# Substitutions in a nanobody against a Clostridium butyricum PRD domain-containing protein

Target, the PRD domain-containing protein: MNTRKKLNNSIYITLTDHINTLLERAATNAYVKNTMLWDIKRIYRDEFKIARDVVCRINERLGSNFDDNEAASITMHIVNAELETNMKTAVDITKTMTDILNIVKYHFKIIYDEECLSYYRFVTHLLFFTQRVFNSKTYTNDKETDLFDMVKEKYSEMYKCTLKIKEFLYDEYNYDLEDEECLYLTIHIAKVVRESKSL

Starting nanobody, numbered sequentially along the chain: QVQLQESGGGLVQAGGSLRLSCAVSGIDISDYIMYWYRQAPGKQRELVAIITIDDVTFYADSAKGRFTISRDNTKNTVYLQMDNLKPEDTAVYYCNAKFWPFDYWGQGTQVTVSS

All structures and outcomes here are computed predictions, and none has been confirmed by experiment.

## Step 1: S30D/F99M/P101N

What happens when S30D in CDR1 joins F99M/P101N in CDR3?

Prediction: The design far outperforms the start in silico and becomes the running best. Binder Ser30 hydrogen-bonds to target Arg121, whereas the negatively charged Asp30 forms salt bridges with both Arg121 and Lys191. The flexible Met99 keeps the phenylalanine's contacts with target His125 and His188 and trades Thr124 and Phe128 for Met1 and Tyr184. Binder Asn101 gives up the proline's packing on target Phe128 and only grazes Arg132 and Tyr139. Charge pairing plausibly helps, but no single substitution can take the credit.

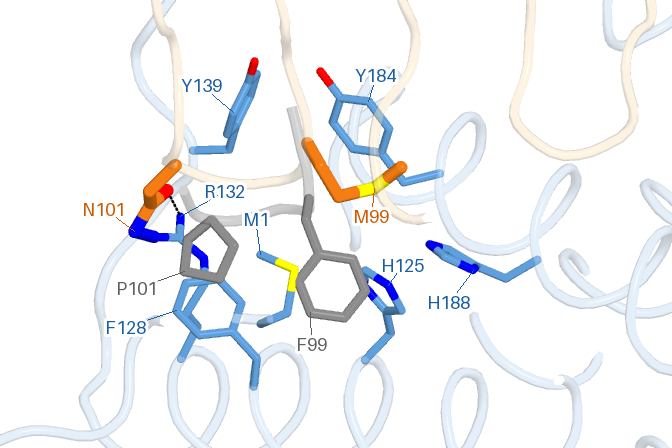
F99M/P101N near target Met1, His125, Phe128, Tyr184 and His188, with old side chains gray, new ones orange and target residues blue. The close-ups each come from a single predicted structure, whose polar contacts are dashed; a bond that most other predictions lack is treated as absent in the text.

## Step 2: K98Y/W100L

How does CDR3 respond to K98Y/W100L?

Prediction: Computed affinity is far lower, and the running best stays. Binder Trp100 hydrogen-bonds to target His125 and packs against Phe129, Glu181, Tyr184, Leu185 and His188. Leucine, smaller and with no side-chain donor, reaches only Arg132, Glu181 and Tyr184. Binder Tyr98 also forfeits the lysine's salt bridge to target Glu144. Either loss could matter.

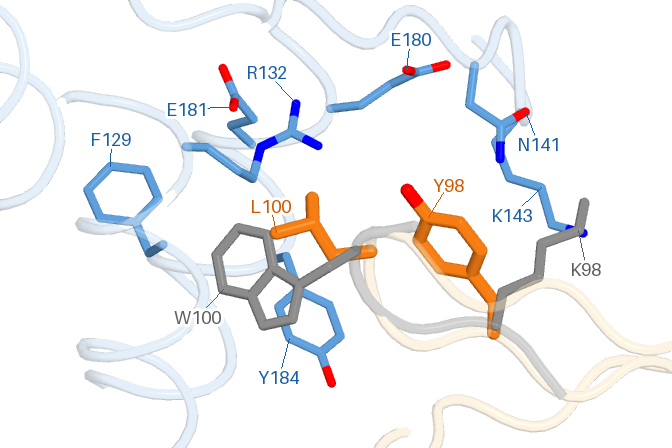
K98Y/W100L beside target Phe129, Arg132, Glu180, Glu181 and Tyr184.

## Step 3: I53T/K98D/N101Y

What follows from I53T in CDR2 together with K98D/N101Y in CDR3?

Prediction: This variant underperforms the running best by a wide margin in silico. Binder Ile53 packs on target Ile187, His188 and Lys191, which the smaller, polar threonine merely brushes. Asp98 finds a different salt bridge, to target Lys143, and Tyr101 packs against target Phe128, Phe129, Arg132 and Tyr139. Binder Trp100, however, loses its hydrogen bond to target His125. The new contacts apparently fail to repay the disturbed ones.

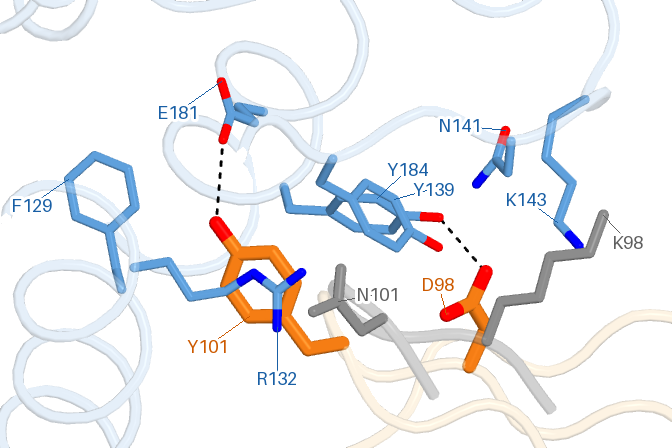
K98D/N101Y with target Phe129, Arg132, Tyr139, Lys143 and Tyr184.

## Step 4: D31F/D54S/V56G

Where does D31F in CDR1, combined with D54S/V56G in CDR2, take the design?

Prediction: Predicted affinity falls steeply, so all three are discarded. In the running best, binder Asp31 pairs with target Arg121 and hydrogen-bonds to His125, while binder Asp54 and Val56 both rest on target Tyr155. The variant cannot be placed reliably on the target, so there are no new contacts to interpret.

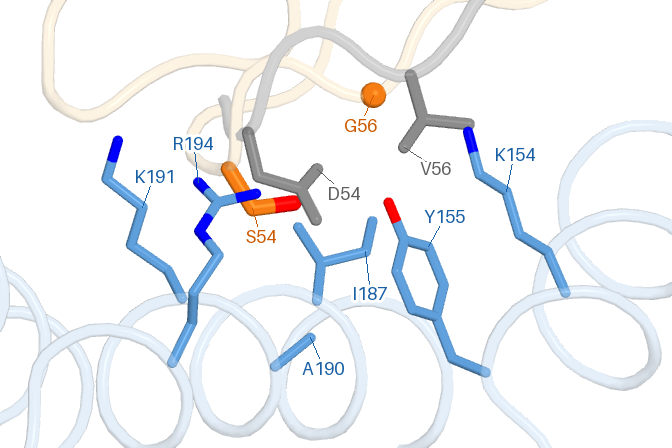
D54S/V56G near target Lys154, Tyr155, Lys191 and Arg194.

## Step 5: G26Y/D28T/D31Y

What does CDR1 make of G26Y/D28T/D31Y?

Prediction: The running best outperforms this variant in silico and is kept. Binder Asp28 and Asp31 each form a salt bridge with target Arg121, which neutral side chains cannot do. Thr28 hardly reaches it, although Tyr31 packs on target Met1, Arg121 and His188. Binder position 26 has no lasting contact before or after. Arg121 seems better served by charge than by ring packing.

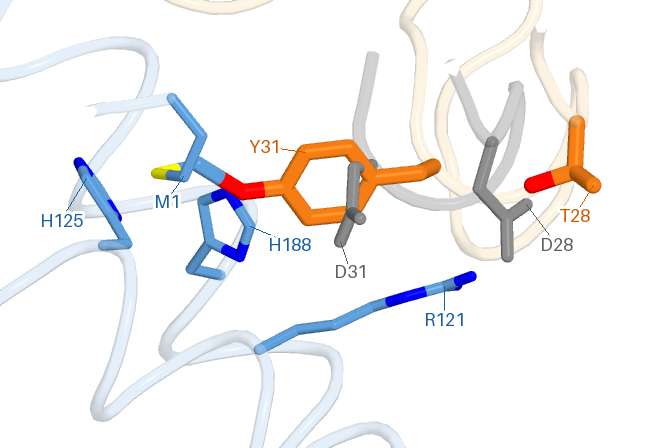
D28T/D31Y around target Met1, Arg121, His125 and His188.

## Step 6: I27E/D31W/F102P

How do I27E/D31W in CDR1 and F102P in CDR3 fare together?

Prediction: Modelled affinity is lower, and the running best holds. Binder Trp31 lies against target Arg121 without the aspartate's salt bridge, and Pro102 loses the phenylalanine's packing on target Met1 and Phe128. Glu27, like the isoleucine, only skims the target's N-terminus. The whole nanobody also shifts, which makes the cause harder to locate.

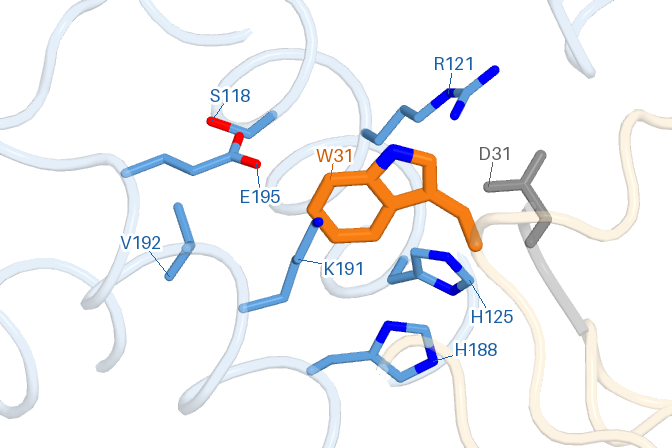
D31W near target Arg121, His125, His188 and Lys191.

## Step 7: I33N

What is the effect of I33N alone in CDR1?

Prediction: The variant underperforms in silico and is set aside. Binder Ile33 packs against target Tyr184 and Ile187, while asparagine makes only glancing contact with them. Because this substitution comes alone, the inference is firmer: this hydrophobic patch favors a nonpolar side chain over an amide of similar size.

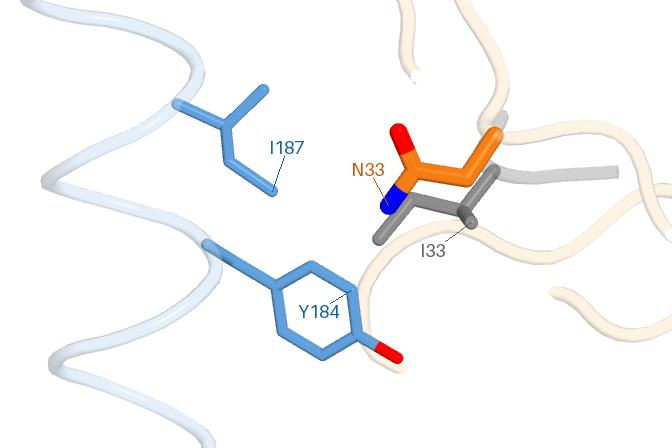
I33N facing target Tyr184 and Ile187.

## Step 8: D30N/D54L/N101R

What comes of D30N/D54L/N101R, one substitution in each CDR?

Prediction: Computed affinity is about the same, and the running best is retained. Binder Asn30 loses the salt bridges to target Arg121 and Lys191. Leu54 gives up the aspartate's hydrogen bond to target Tyr155 but extends its packing to Ile187 and Ala190. Arg101 moves from light contact with target Arg132 and Tyr139 to lie on Phe128. Gains and losses may be cancelling.

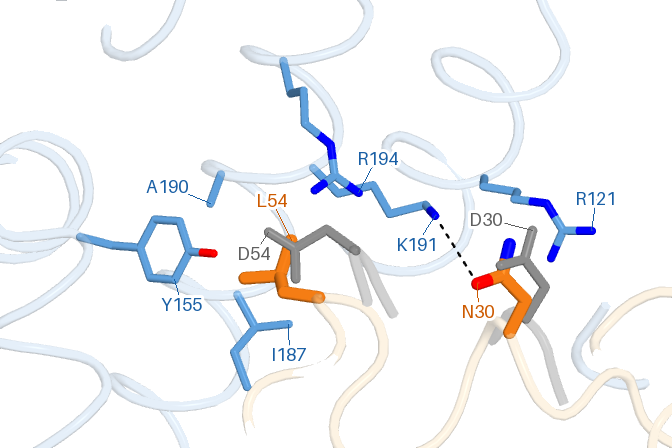
D30N/D54L with target Arg121, Tyr155, Ile187, Ala190 and Lys191.

## Step 9: I27L/F58L

How do two leucines, I27L in CDR1 and F58L in CDR2, perform?

Prediction: Predicted affinity is lower, so neither is kept. Binder Phe58 packs on target Leu147 and Met150, but the smaller leucine contacts Asp146 instead. Position 27 loses only a faint touch on target Asn2. The missing ring is the likelier cause, though it is not tested alone.

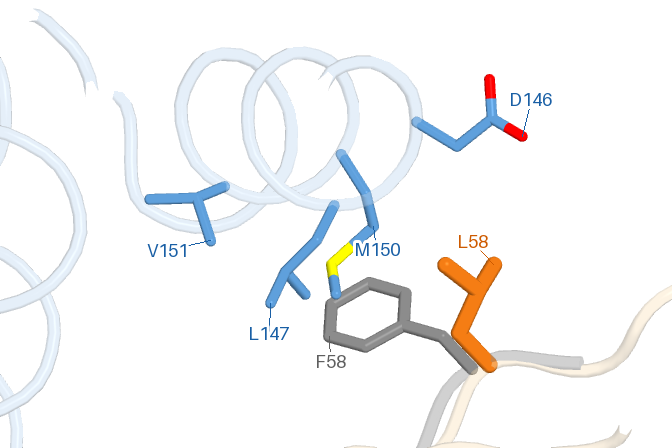
F58L beside target Asp146, Leu147, Met150 and Val151.

## Step 10: D28T/Y35L/I53L

What happens with D28T/Y35L in CDR1 and I53L in CDR2?

Prediction: In silico, the design badly underperforms the running best, which stays. Binder Thr28 again lacks the salt bridge to target Arg121. Leu35 does not reach target Glu144 and Leu147 as the tyrosine does. Leu53, branched differently from isoleucine, keeps target Ile187 and Lys191 but loses His188. Several separate losses may add up.

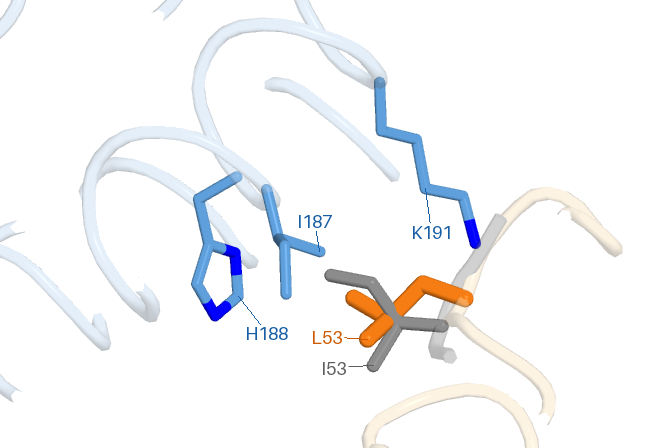
I53L against target Ile187, His188 and Lys191.

## Step 11: D30E/D54G

What do D30E in CDR1 and D54G in CDR2 do as a pair?

Prediction: Modelled affinity is higher, and this becomes the running best. Binder Glu30 keeps the salt bridges to target Arg121 and Lys191 with a longer side chain. Gly54 sheds the aspartate's hydrogen bonds and packing, leaving a faint contact with target Tyr155. The contacts do not explain the gain. Glutamate may reach more comfortably, or removing a carboxylate from partly nonpolar surroundings may help.

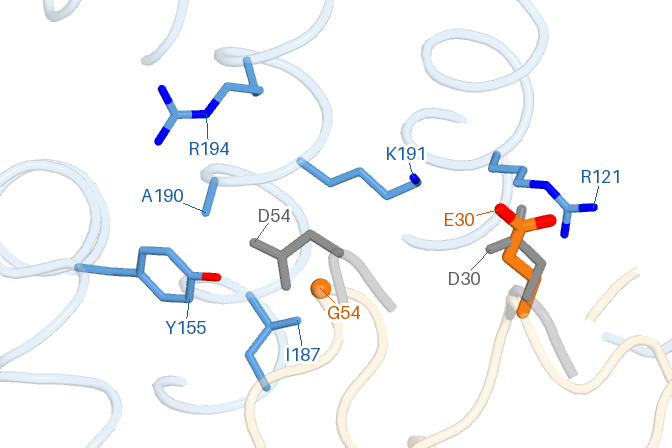
D30E/D54G near target Arg121, Tyr155, Ile187, Lys191 and Arg194.

## Step 12: F58Y/K98Y/N101S

How does the new running best take F58Y in CDR2 with K98Y/N101S in CDR3?

Prediction: Expected affinity drops sharply, and none of these is carried forward. Beforehand, binder Phe58 packs on target Asp146 and Met150, Asn101 hydrogen-bonds to target Arg132, and Lys98 has only marginal contacts. The variant has no trustworthy placement, so the cause stays open. Every variant replacing binder Lys98 has fared much worse, though always with other substitutions present.

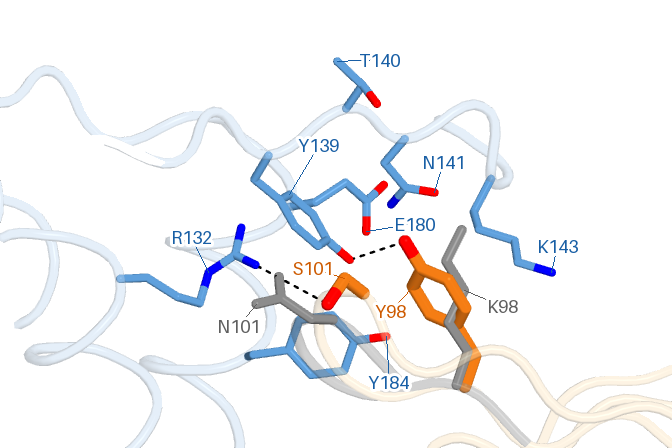
K98Y/N101S near target Arg132, Tyr139, Lys143, Glu180 and Tyr184.

## Step 13: E30W/Y35N

What is the result of E30W/Y35N in CDR1?

Prediction: The pair underperforms heavily in silico, leaving the running best in place. Tryptophan cannot supply binder Glu30's salt bridges to target Arg121 and Lys191, and asparagine lacks the ring that Tyr35 lays on target Glu144. The modelled complex is too uncertain to show what the new side chains do.

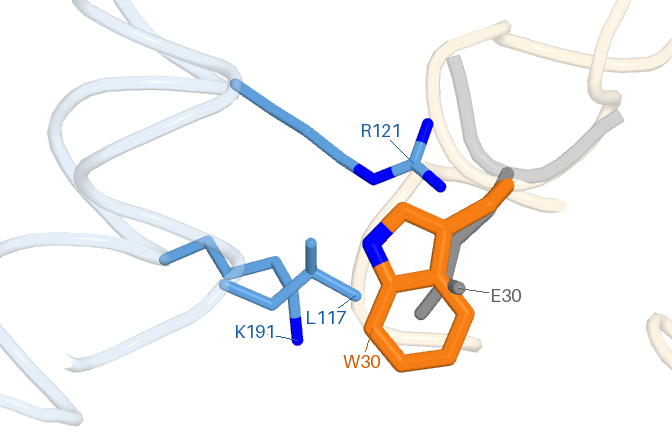
E30W by target Leu117, Arg121 and Lys191.

## Step 14: G54I

What does G54I do on its own in CDR2?

Prediction: The variant outperforms the running best in silico and replaces it. Where binder Gly54 scarcely meets target Tyr155, isoleucine packs against Tyr155, Ile187, Ala190, Lys191 and Arg194. Neighboring binder Ile53 also regains target His188. The branched side chain probably fills a hydrophobic space, lined partly by the carbon stems of lysine and arginine. Leucine reaches much the same site in step 8, where the accompanying substitutions may mask a benefit.

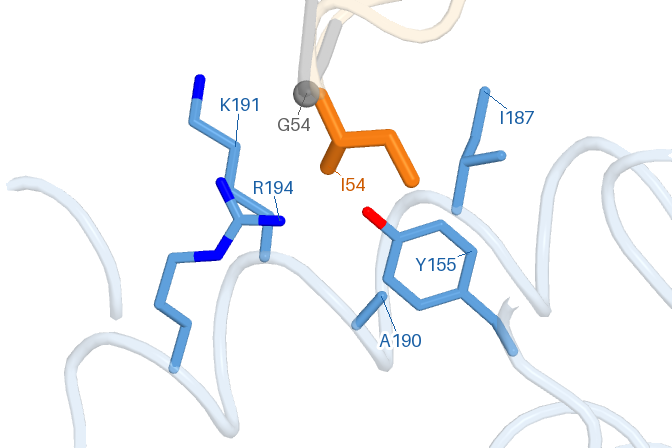
G54I among target Tyr155, Ile187, Ala190, Lys191 and Arg194.

## Step 15: D103N

What changes with D103N in CDR3?

Prediction: Computed affinity is essentially unchanged, so the running best keeps its aspartate. Binder Asp103 has no persistent target contact, and asparagine just brushes target Asn141. At the edge of the interface, this charge seems to matter little.

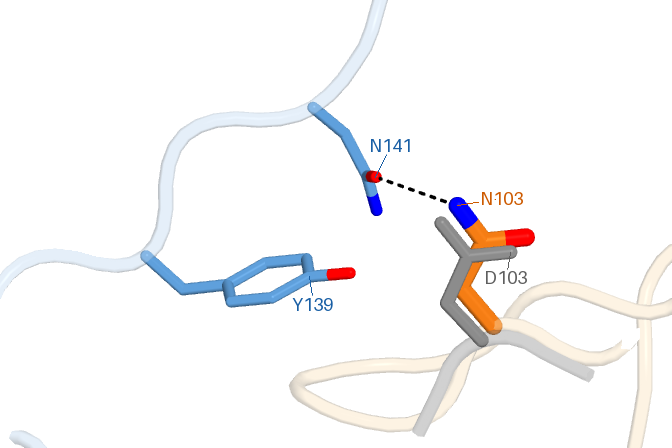
D103N near target Tyr139 and Asn141.

## Step 16: E30D/I33N/D103N

How do E30D/I33N in CDR1 and D103N in CDR3 combine?

Prediction: Predicted affinity is much lower, and the combination is dropped. Binder Asp30 keeps the salt bridges to target Arg121 and Lys191, and position 103 stays clear of the target. Asn33 again loosens the packing on target Tyr184 and Ile187. Step 7 makes I33N the main suspect, but the contacts do not explain why the loss is larger here.

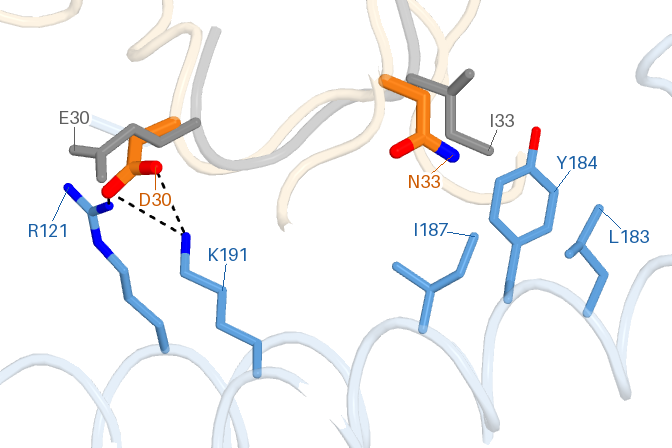
E30D/I33N with target Arg121, Tyr184, Ile187 and Lys191.

## What the predictions favor

The best design overall comes from step 14. It carries S30E/D54I/F99M/P101N and far outperforms the start in silico, with a confidently modelled interface.

Final nanobody: QVQLQESGGGLVQAGGSLRLSCAVSGIDIEDYIMYWYRQAPGKQRELVAIITIIDVTFYADSAKGRFTISRDNTKNTVYLQMDNLKPEDTAVYYCNAKMWNFDYWGQGTQVTVSS

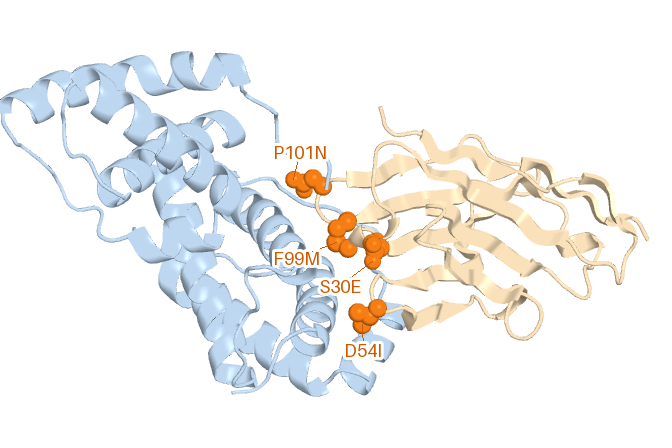
The whole final complex, with the target pale blue, the binder pale orange and side chains that differ from the start as orange spheres.

The predictions favor an acidic CDR1. Binder Asp28, Glu30 and Asp31 converge on target Arg121, and Glu30 also pairs with Lys191.

They also favor branched hydrophobic side chains around target Ile187. Binder Ile33 covers it along with Tyr184, Ile53 extends to His188 and Lys191, and Ile54 reaches Tyr155 and Ala190. Positions 33 and 54 have the clearest support, since each is tested alone.

In CDR3, the favored design uses large, mostly nonpolar side chains. Met99 lies on target Tyr184 and His188, Trp100 on His125, Phe128, Phe129 and Leu185, and Phe102 on Phe128, while the polar Asn101 hydrogen-bonds to target Arg132. In CDR2, Phe58 covers target Met150.

The predictions argue against asparagine at binder position 33. More tentatively, because the evidence comes from combined substitutions, they argue against aromatic rings at 30 or 31, removing the charge at 28, shrinking Tyr35, Phe58 or Trp100, and replacing Ile53 or Lys98.